The target is a ricin-type beta-trefoil lectin domain protein from Streptomyces.

Target sequence: MSNLAVYAYAAPSTAPGASGPIRMAAKTSHCLDNDNGRTQDGNKIQVYDCNEINGGNAQKFEIRADGTVRIAGKCLDPAYAGTADGTLIWLYTCNGSQGQHFLPLANGSFYHPKSGRCIDASNMNTGTQIYLWNCNGTSPQRWDTPTLTTAPLPVPLW

Starting minibinder: MSLEELLKKISSIEIERVPMELPNGEYPYILIIELKDGKVYYFEIQMKKLSFEDLIRAIRIALKYIIKVLEQ

The two are predicted to dock like this:
């Protein structure tokens, strides 16, 4: 008998939206970061030293059940609706588009279903803008994302 | 809400394998269920090979979850 487990992303009825710093799993000194805490569309989303500057507001991301990753009331977004390797990710007004859906996989990667790619942090150095890249499970693609540690969904009797 | 009522609301059901083999030889699969009103639900399954039987079971689990969410 197979051991099938099915996980729903950010189940809204069982947990508040996950909010807080998202650390690089293999480089825990570094976090996902909204450059200088600016809120304009197009602002750089990057890797930066984890910090508490302005109460850590530039690093307090929310992973939502609708598939979006948010900060400052806006969404992670692939620049110009790009889907290719190397497409930069920036801050943008949440628009309901599936292009703004980034799913935190159990292995710590953020999968982008629209492109079939994952978020990648290149060399993981301070100031590096994140981008879409072919999913490969390497350390620049693995983040500490606590929202995926919930129990699998119950199996219906029907 | 009955399963029949939910099925009338579904626009599509898709399964895709993330092209990333995990160290244990499994792959993440993403089950995607879109409703006619534009709401999209995502589910992750990790398996070495997702058999048709397991896919049908996963869809049943996902549909039950959506019914519960919509009743809230």
């Amino acid at each position: 008998m197979s051991n099938l487990a099915v996980y729903a992303y950010a189940a809204p009825s069982t947990a508040p939206g996950a909010s807080g710093p998202i650390r690089m799993a293999a480089k825990t000194s570094h976090c996902l970061d909204n450059d200088n805490g600016r809120t304009q569309d197009g602002n750089k989303i990057q890797v930066y030293d984890c910090n508490e500057i302005n109460g850590g507001n530039a690093q307090k991301f929310e992973i939502r059940a609708d598939g979006t990753v948010r900060i400052a009331g806006k969404c992670l977004d692939p620049a110009y609706a790009g889907t290719a390797d190397g497409t930069l990710i920036w801050l943008y007004t949440c628009n309901g588009s599936q292009g703004q859906h980034f799913l935190p996989l159990a292995n710590g990667s953020f999968y982008h279903p629209k492109s079939g790619r994952c978020i990648d942090a290149s060399n993981m150095n301070t100031g590096t803008q994140i981008y879409l890249w072919n999913c490969n499970g390497t350390s620049p693609q693995r983040w500490d994302t606590p929202t995926l540690t919930t129990a699998p969904l119950p199996v219906p009797l029907w | 809400m009955s399963l029949e009522e939910l099925l009338k609301k579904i626009s599509s059901i898709e399964i895709e394998r993330v092209p990333m083999e995990l160290p244990n030889g499994e792959y993440p699969y993403i089950l995607i269920i879109e409703l006619k009103d534009g709401k999209v639900y995502y589910f992750e399954i990790q398996m070495k090979k997702l058999s048709f039987e397991d896919l049908i079971r996963a869809i049943r689990i996902a549909l039950k979850y959506i019914i519960k969410v919509l009743e809230q």

Every structure and binding outcome here is predicted by computation, not measured.

The first mutant carries Glu44Asn, Lys64Leu and Gln72Ile. Glu44, on the binder's third strand, pairs backbones with target Tyr7, hydrogen-bonds to Tyr9 and Ala106, and touches Leu105. Lys64, on the second helix, lies against target Pro156 and Trp158, while Gln72 grazes target Ser13. When these enter the starting design, our baseline, predicted binding holds steady, so they are not kept. Asn44 gives up Leu105 and Ala106 but preserves the Tyr7 and Tyr9 bonds, which may be enough. Leu64 retains only Pro156.

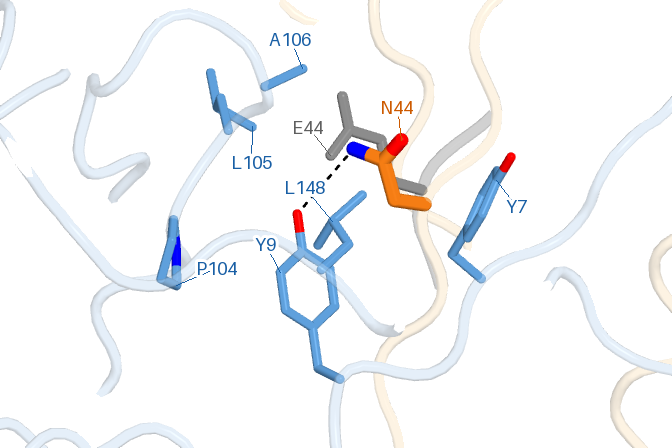
Glu44Asn near target Tyr7, Tyr9 and Ala106, with the old side chain gray, the new one orange and target residues blue. These views use one predicted model apiece and draw its polar contacts as dashes; a bond that most other predictions lack is treated as absent in the text.

Next come Glu16Lys and Val40Pro. Glu16, on the first strand, hydrogen-bonds to target Tyr111, and Val40, on the third, touches target Gln98. Should the binder carry both, its affinity is expected to rise, making this the new baseline. Lys16 bonds to the backbone of target Pro113 instead, and Pro40 adds target His101. An amine suits a backbone carbonyl and proline offers a rigid packing surface, so either could be responsible.

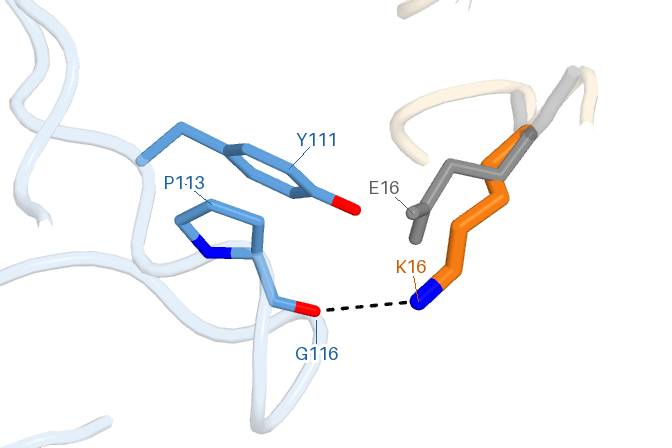
Glu16Lys beside target Tyr111 and Pro113.

Now add Lys16Arg, Val18Leu and Met20Phe. Lys16 bonds to target Pro113. In the following loop, Val18 touches target Leu105, Tyr111 and Cys135, and Met20 covers target Cys135 through Gly137. Per the model, binding moves upward, and all three join the baseline. Arg16 bonds to both Tyr111 and Pro113, Leu18 keeps only Tyr111, and Phe20 extends to target Asn107. Arginine's branched donor group and phenylalanine's broad face are plausible, though unseparated, contributors.

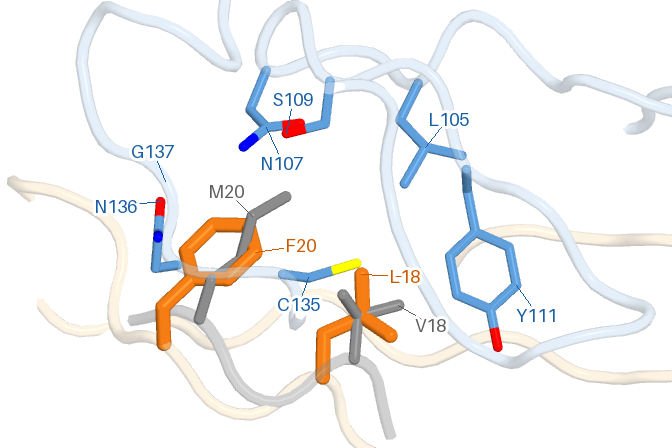
Met20Phe and Val18Leu among target Asn107, Tyr111 and Cys135.

Lys39Met and Tyr42Asn alter the third strand. Lys39 only brushes target Pro12, whereas Tyr42 pairs backbones with target Tyr9, hydrogen-bonds to His101 and touches Ala10, Leu103 and Pro113. With these introduced, predicted binding declines and the baseline stays. Met39 reaches His101, but Asn42 retains only Pro113. Losing the ring and the backbone pairing is the likely cost.

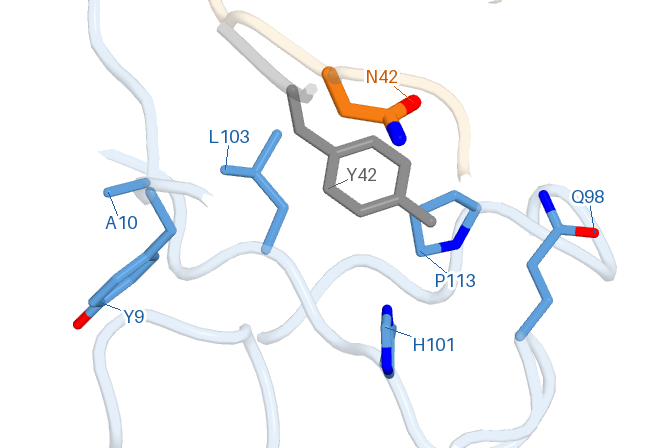
Tyr42Asn with target Tyr9, His101, Leu103 and Pro113.

Take Leu18Asn with Pro40Ser. Leu18 rests on target Tyr111, and Pro40 on target Gln98 and His101. The expected affinity of this mutant falls sharply. Asn18 hardly meets the target, and Ser40 bonds to Gln98 but leaves His101, while binder Gly38 loses its backbone bond to Gln98. A new hydrogen bond apparently cannot replace the lost nonpolar packing.

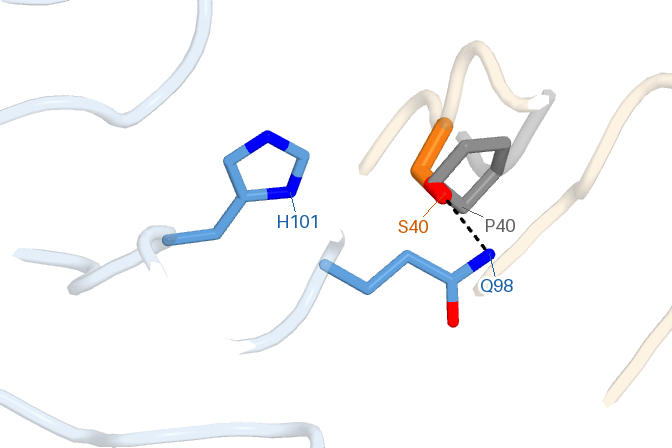
Pro40Ser next to target Gln98 and His101.

Another mutant combines Leu18Asp, Phe43Ile and Arg60Ala. Leu18 touches target Tyr111, Phe43 spans target Val6 through Ala8 plus Leu153, and Arg60 lies on target Trp158. Modelled binding drops far below the baseline. Asp18 bonds to target Asn107 and Ser109 but leaves Tyr111, Ile43 reaches only Val6, and Ala60 makes no lasting contact. Each gives up packing, so the blame may be shared.

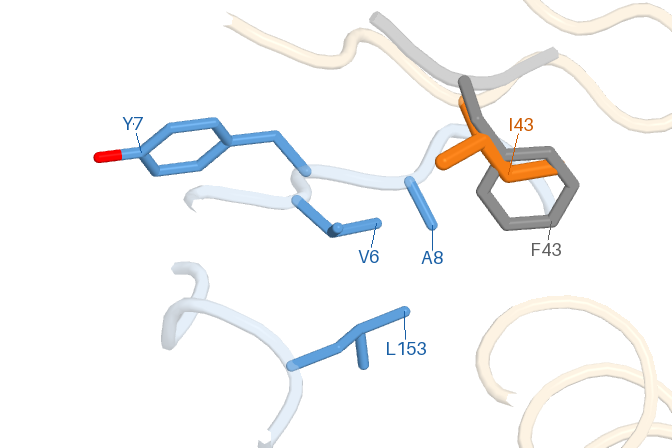
Phe43Ile beside target Val6, Tyr7, Ala8 and Leu153.

Consider Glu44Gln, Ile45Val and Asp54Tyr. Glu44 bonds to target Tyr7, Tyr9 and Ala106, Ile45 touches target Val6, and Asp54 bonds to target Ser2. When these go in, predicted binding declines steeply. Gln44 keeps the Tyr7 pairing but loses the other bonds, Val45 still touches Val6, and Tyr54 settles against target Met1 and Leu4. The Tyr9 bond, which Asn44 preserved, is one suspect.

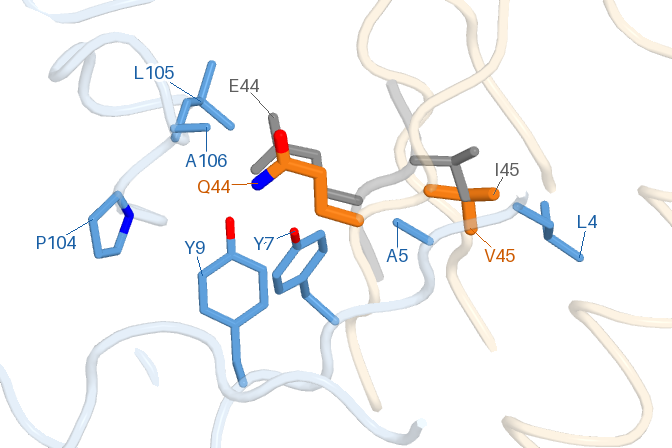
Glu44Gln and Ile45Val near target Tyr7, Tyr9 and Ala106.

Then there are Phe20Leu, Arg57Met and Tyr65Phe. Phe20 covers target Asn107 and Cys135 through Gly137. On the second helix, Arg57 touches target Leu4, and Tyr65 touches target Ala8 and Leu153. With all three, affinity is expected to fall. Leu20 loses Asn107 and Gly137, while Met57 adds target Pro156 and Phe65 keeps the same partners. Reduced coverage at position 20 is the most visible explanation.

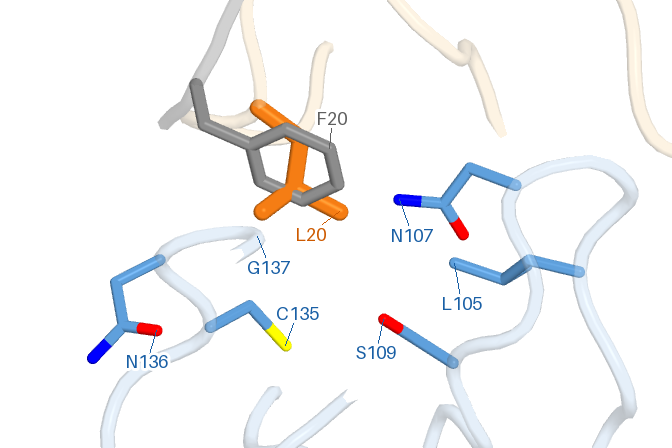
Phe20Leu with target Asn107, Cys135, Asn136 and Gly137.

Tyr42Trp comes paired with Ile45Glu. Tyr42 bonds to target Tyr9 and His101, and Ile45 rests on target Val6. Per the model, binding moves downward. The binder shifts position, and Trp42 loses both bonds, turning toward target Tyr7 and Pro104. Glu45 leaves Val6. The larger ring may not fit, and a carboxylate is a poor partner for valine.

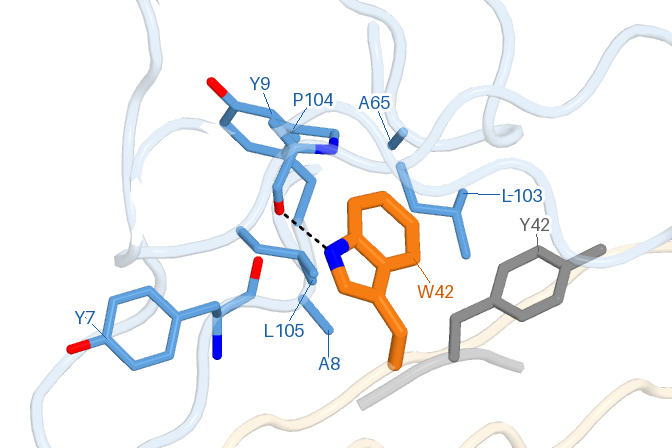
Tyr42Trp among target Tyr7, Tyr9, Leu103 and Pro104.

Next are Phe20His, Tyr41Ile and Ile61Thr. Phe20 covers target Asn107 and Cys135 through Gly137, Tyr41 has no consistent partner, and Ile61 nestles among target Val6, Leu153, Val155 and Pro156. Once they are introduced, predicted binding weakens. His20 keeps similar coverage and hydrogen-bonds to Asn107, Ile41 skims the target, and Thr61 loses Pro156. A smaller, polar residue probably suits that greasy patch less well.

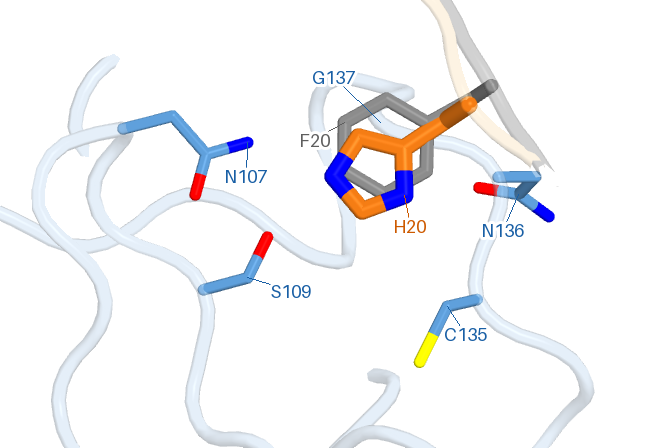
Phe20His beside target Asn107 and Cys135 through Gly137.

Now take Ile30Tyr and Arg60Glu. Ile30, on the second strand, touches target Leu105 and Tyr111, and Arg60 lies against target Trp158. Should the binder carry both, its predicted affinity falls a long way. Tyr30 adds target Leu103, but Glu60 loses Trp158, as Ala60 did. An indole ring generally favors arginine over a carboxylate, though crowding by Tyr30 could also contribute.

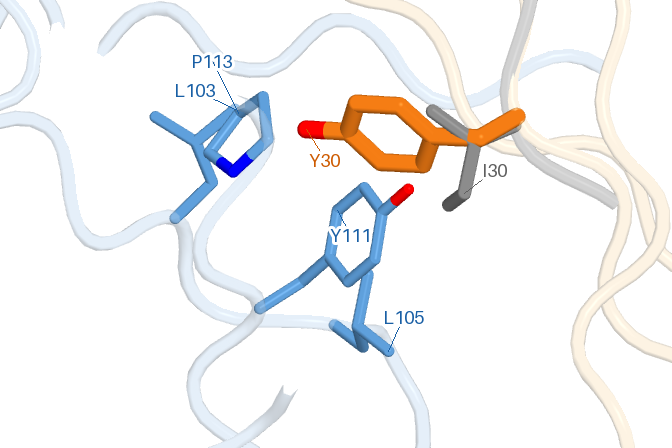
Ile30Tyr with target Leu103, Leu105 and Tyr111.

Phe20Val, Gly38Ala and Glu44Ile arrive together. Phe20 reaches target Cys135 through Gly137, Gly38's backbone bonds to target Gln98, and Glu44 bonds to target Tyr7, Tyr9 and Ala106. Computed binding slips below the baseline. Val20 retreats to target Leu105 and Asn107, Ala38 loses Gln98, and Ile44 keeps its backbone pairing but cannot make side-chain hydrogen bonds. New pairing between binder Gln46 and target Ala5 seemingly fails to compensate.

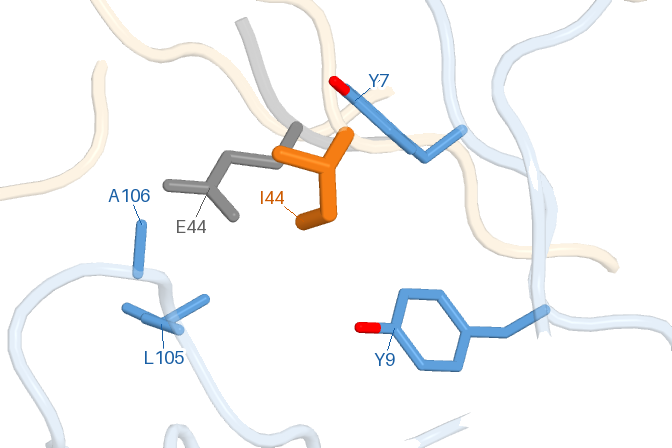
Glu44Ile near target Tyr7, Tyr9, Leu105 and Ala106.

Consider Glu34Arg, Lys39Phe and Lys64Met. Glu34 and Lys39 only graze target Gln98 and Pro12, respectively, while Lys64 touches target Pro156 and Trp158. With these in place, predicted binding holds steady and the baseline is unchanged. Arg34 bonds to Gln98, Phe39 covers target Ala10 through Pro12, and Met64 keeps only Trp158. The added contacts may be too peripheral to matter.

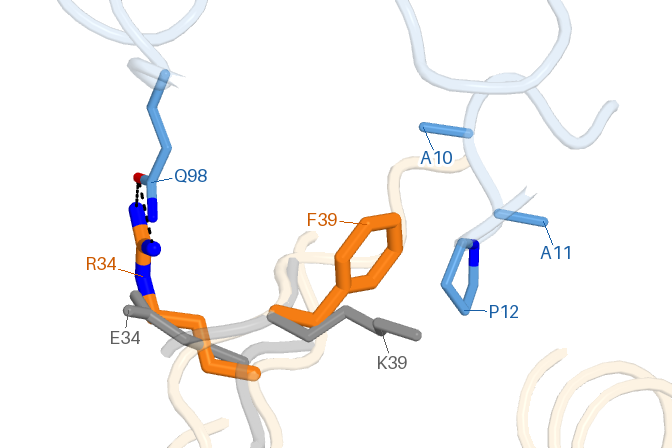
Lys39Phe and Glu34Arg by target Ala10, Ala11, Pro12 and Gln98.

Leu18Met, Phe43Lys and Ile61Leu follow. Leu18 touches target Tyr111, while Phe43 and Ile61 share target Val6 and Leu153. A binder with these is expected to lose affinity. Met18 adds target Leu105 and Cys135, but Lys43 keeps only Val6, and Leu61 moves to target Leu157 and Trp158, which binder Arg60 no longer touches. Disruption of the hydrophobic cluster is the likely cause.

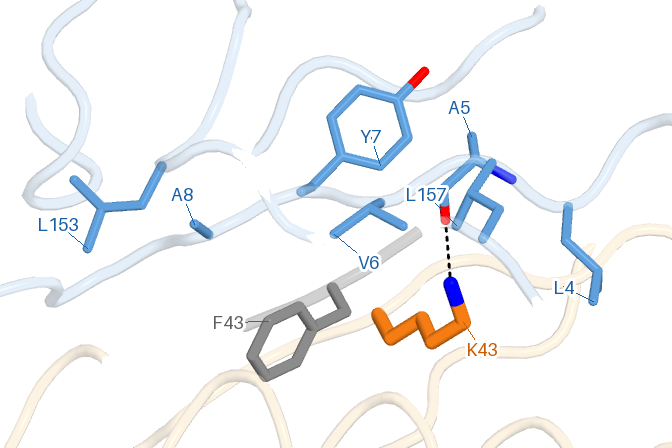
Phe43Lys among target Val6, Tyr7, Ala8 and Leu153.

Asp54Leu, Ile61Trp and Lys64Tyr all sit on the second helix. Asp54 bonds to target Ser2, Ile61 touches target Val6, Leu153, Val155 and Pro156, and Lys64 touches Pro156 and Trp158. Per the model, binding moves neither up nor down, and the baseline stands. Leu54 and Tyr64 largely disengage. Trp61 trades Pro156 for target Ala8, perhaps covering for binder Phe43, which loses Leu153.

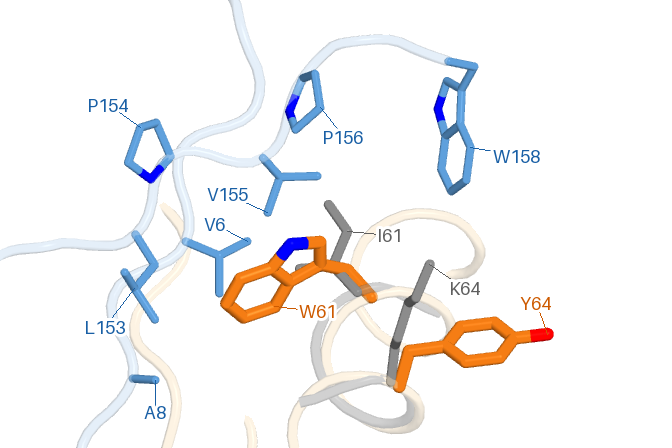
Ile61Trp and Lys64Tyr with target Val6, Leu153, Val155 and Trp158.

Then come Leu22Arg, Arg57Leu and Ile61Thr. Leu22 touches target Asn107, Arg57 touches target Leu4, and Ile61 sits in the patch around target Val6 and Val155. When these are introduced, predicted binding declines. Arg22 finds no stable partner, and Thr61 now loses Val155, although Leu57 picks up Val155 and target Trp158. Threonine again seems to underfill the patch, but the lost Asn107 contact may matter too.

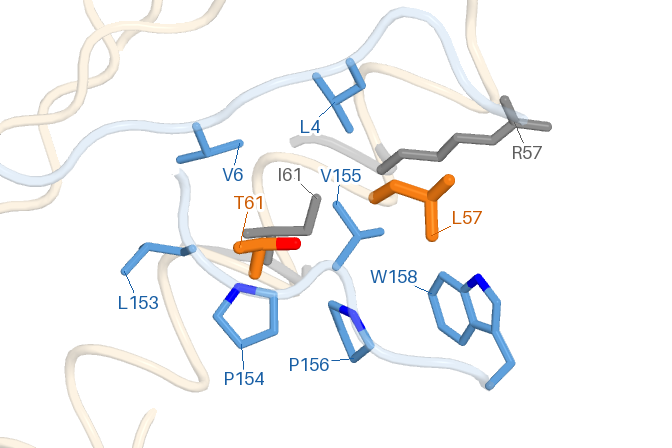
Ile61Thr and Arg57Leu near target Leu4, Val6, Val155 and Trp158.

Take Leu18Val with Ile45Leu. Leu18 rests on target Tyr111 and Ile45 on target Val6. Should the binder carry this pair, its affinity is predicted to fall sharply. Both new residues keep the same partners, so the contacts do not explain the drop.

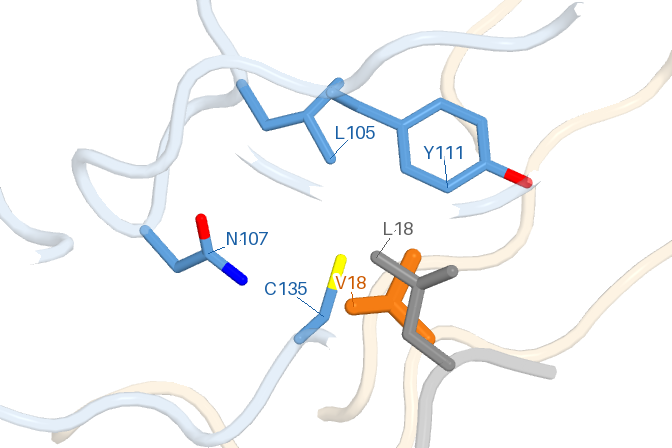
Leu18Val beside target Leu105, Tyr111 and Cys135.

The best design overall is therefore the third mutant, which differs from the start by Glu16Arg, Val18Leu, Met20Phe and Val40Pro and has a confidently predicted interface.

Final sequence: MSLEELLKKISSIEIRRLPFELPNGEYPYILIIELKDGKPYYFEIQMKKLSFEDLIRAIRIALKYIIKVLEQ

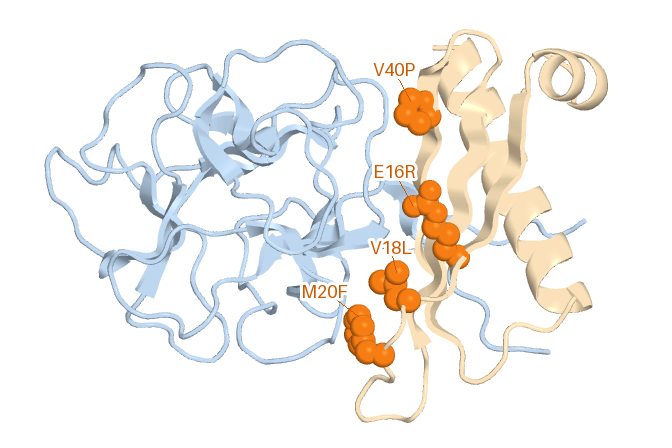
The final complex, with the target pale blue, the binder pale orange and side chains that differ from the start as orange spheres.

Since every mutant changes several residues, individual preferences remain inferences. The predictions favor a binder strand paired with target Tyr7 and Tyr9. Along it, they favor proline at binder position 40 against target His101, tyrosine at 42, phenylalanine at 43, a residue at 44 that hydrogen-bonds to target Tyr9 (glutamate or asparagine), and isoleucine at 45.

On one flank, they favor binder Arg16 bridging target Tyr111 and Pro113, Leu18 on Tyr111, and Phe20 across target Asn107 and Cys135 through Gly137. On the other, they favor binder Arg60 against target Trp158 and a substantial hydrophobic residue at 61 that stays on target Val6 and Leu153. Binder position 64 looks tolerant, and extra contacts from 34 and 39 bring no predicted gain.

Avoid polar residues at binder positions 18 and 61, smaller side chains at 20, and replacements for Tyr42, Phe43, Ile45 or Arg60. Even conservative swaps at 45 appear only in mutants with much weaker predicted binding.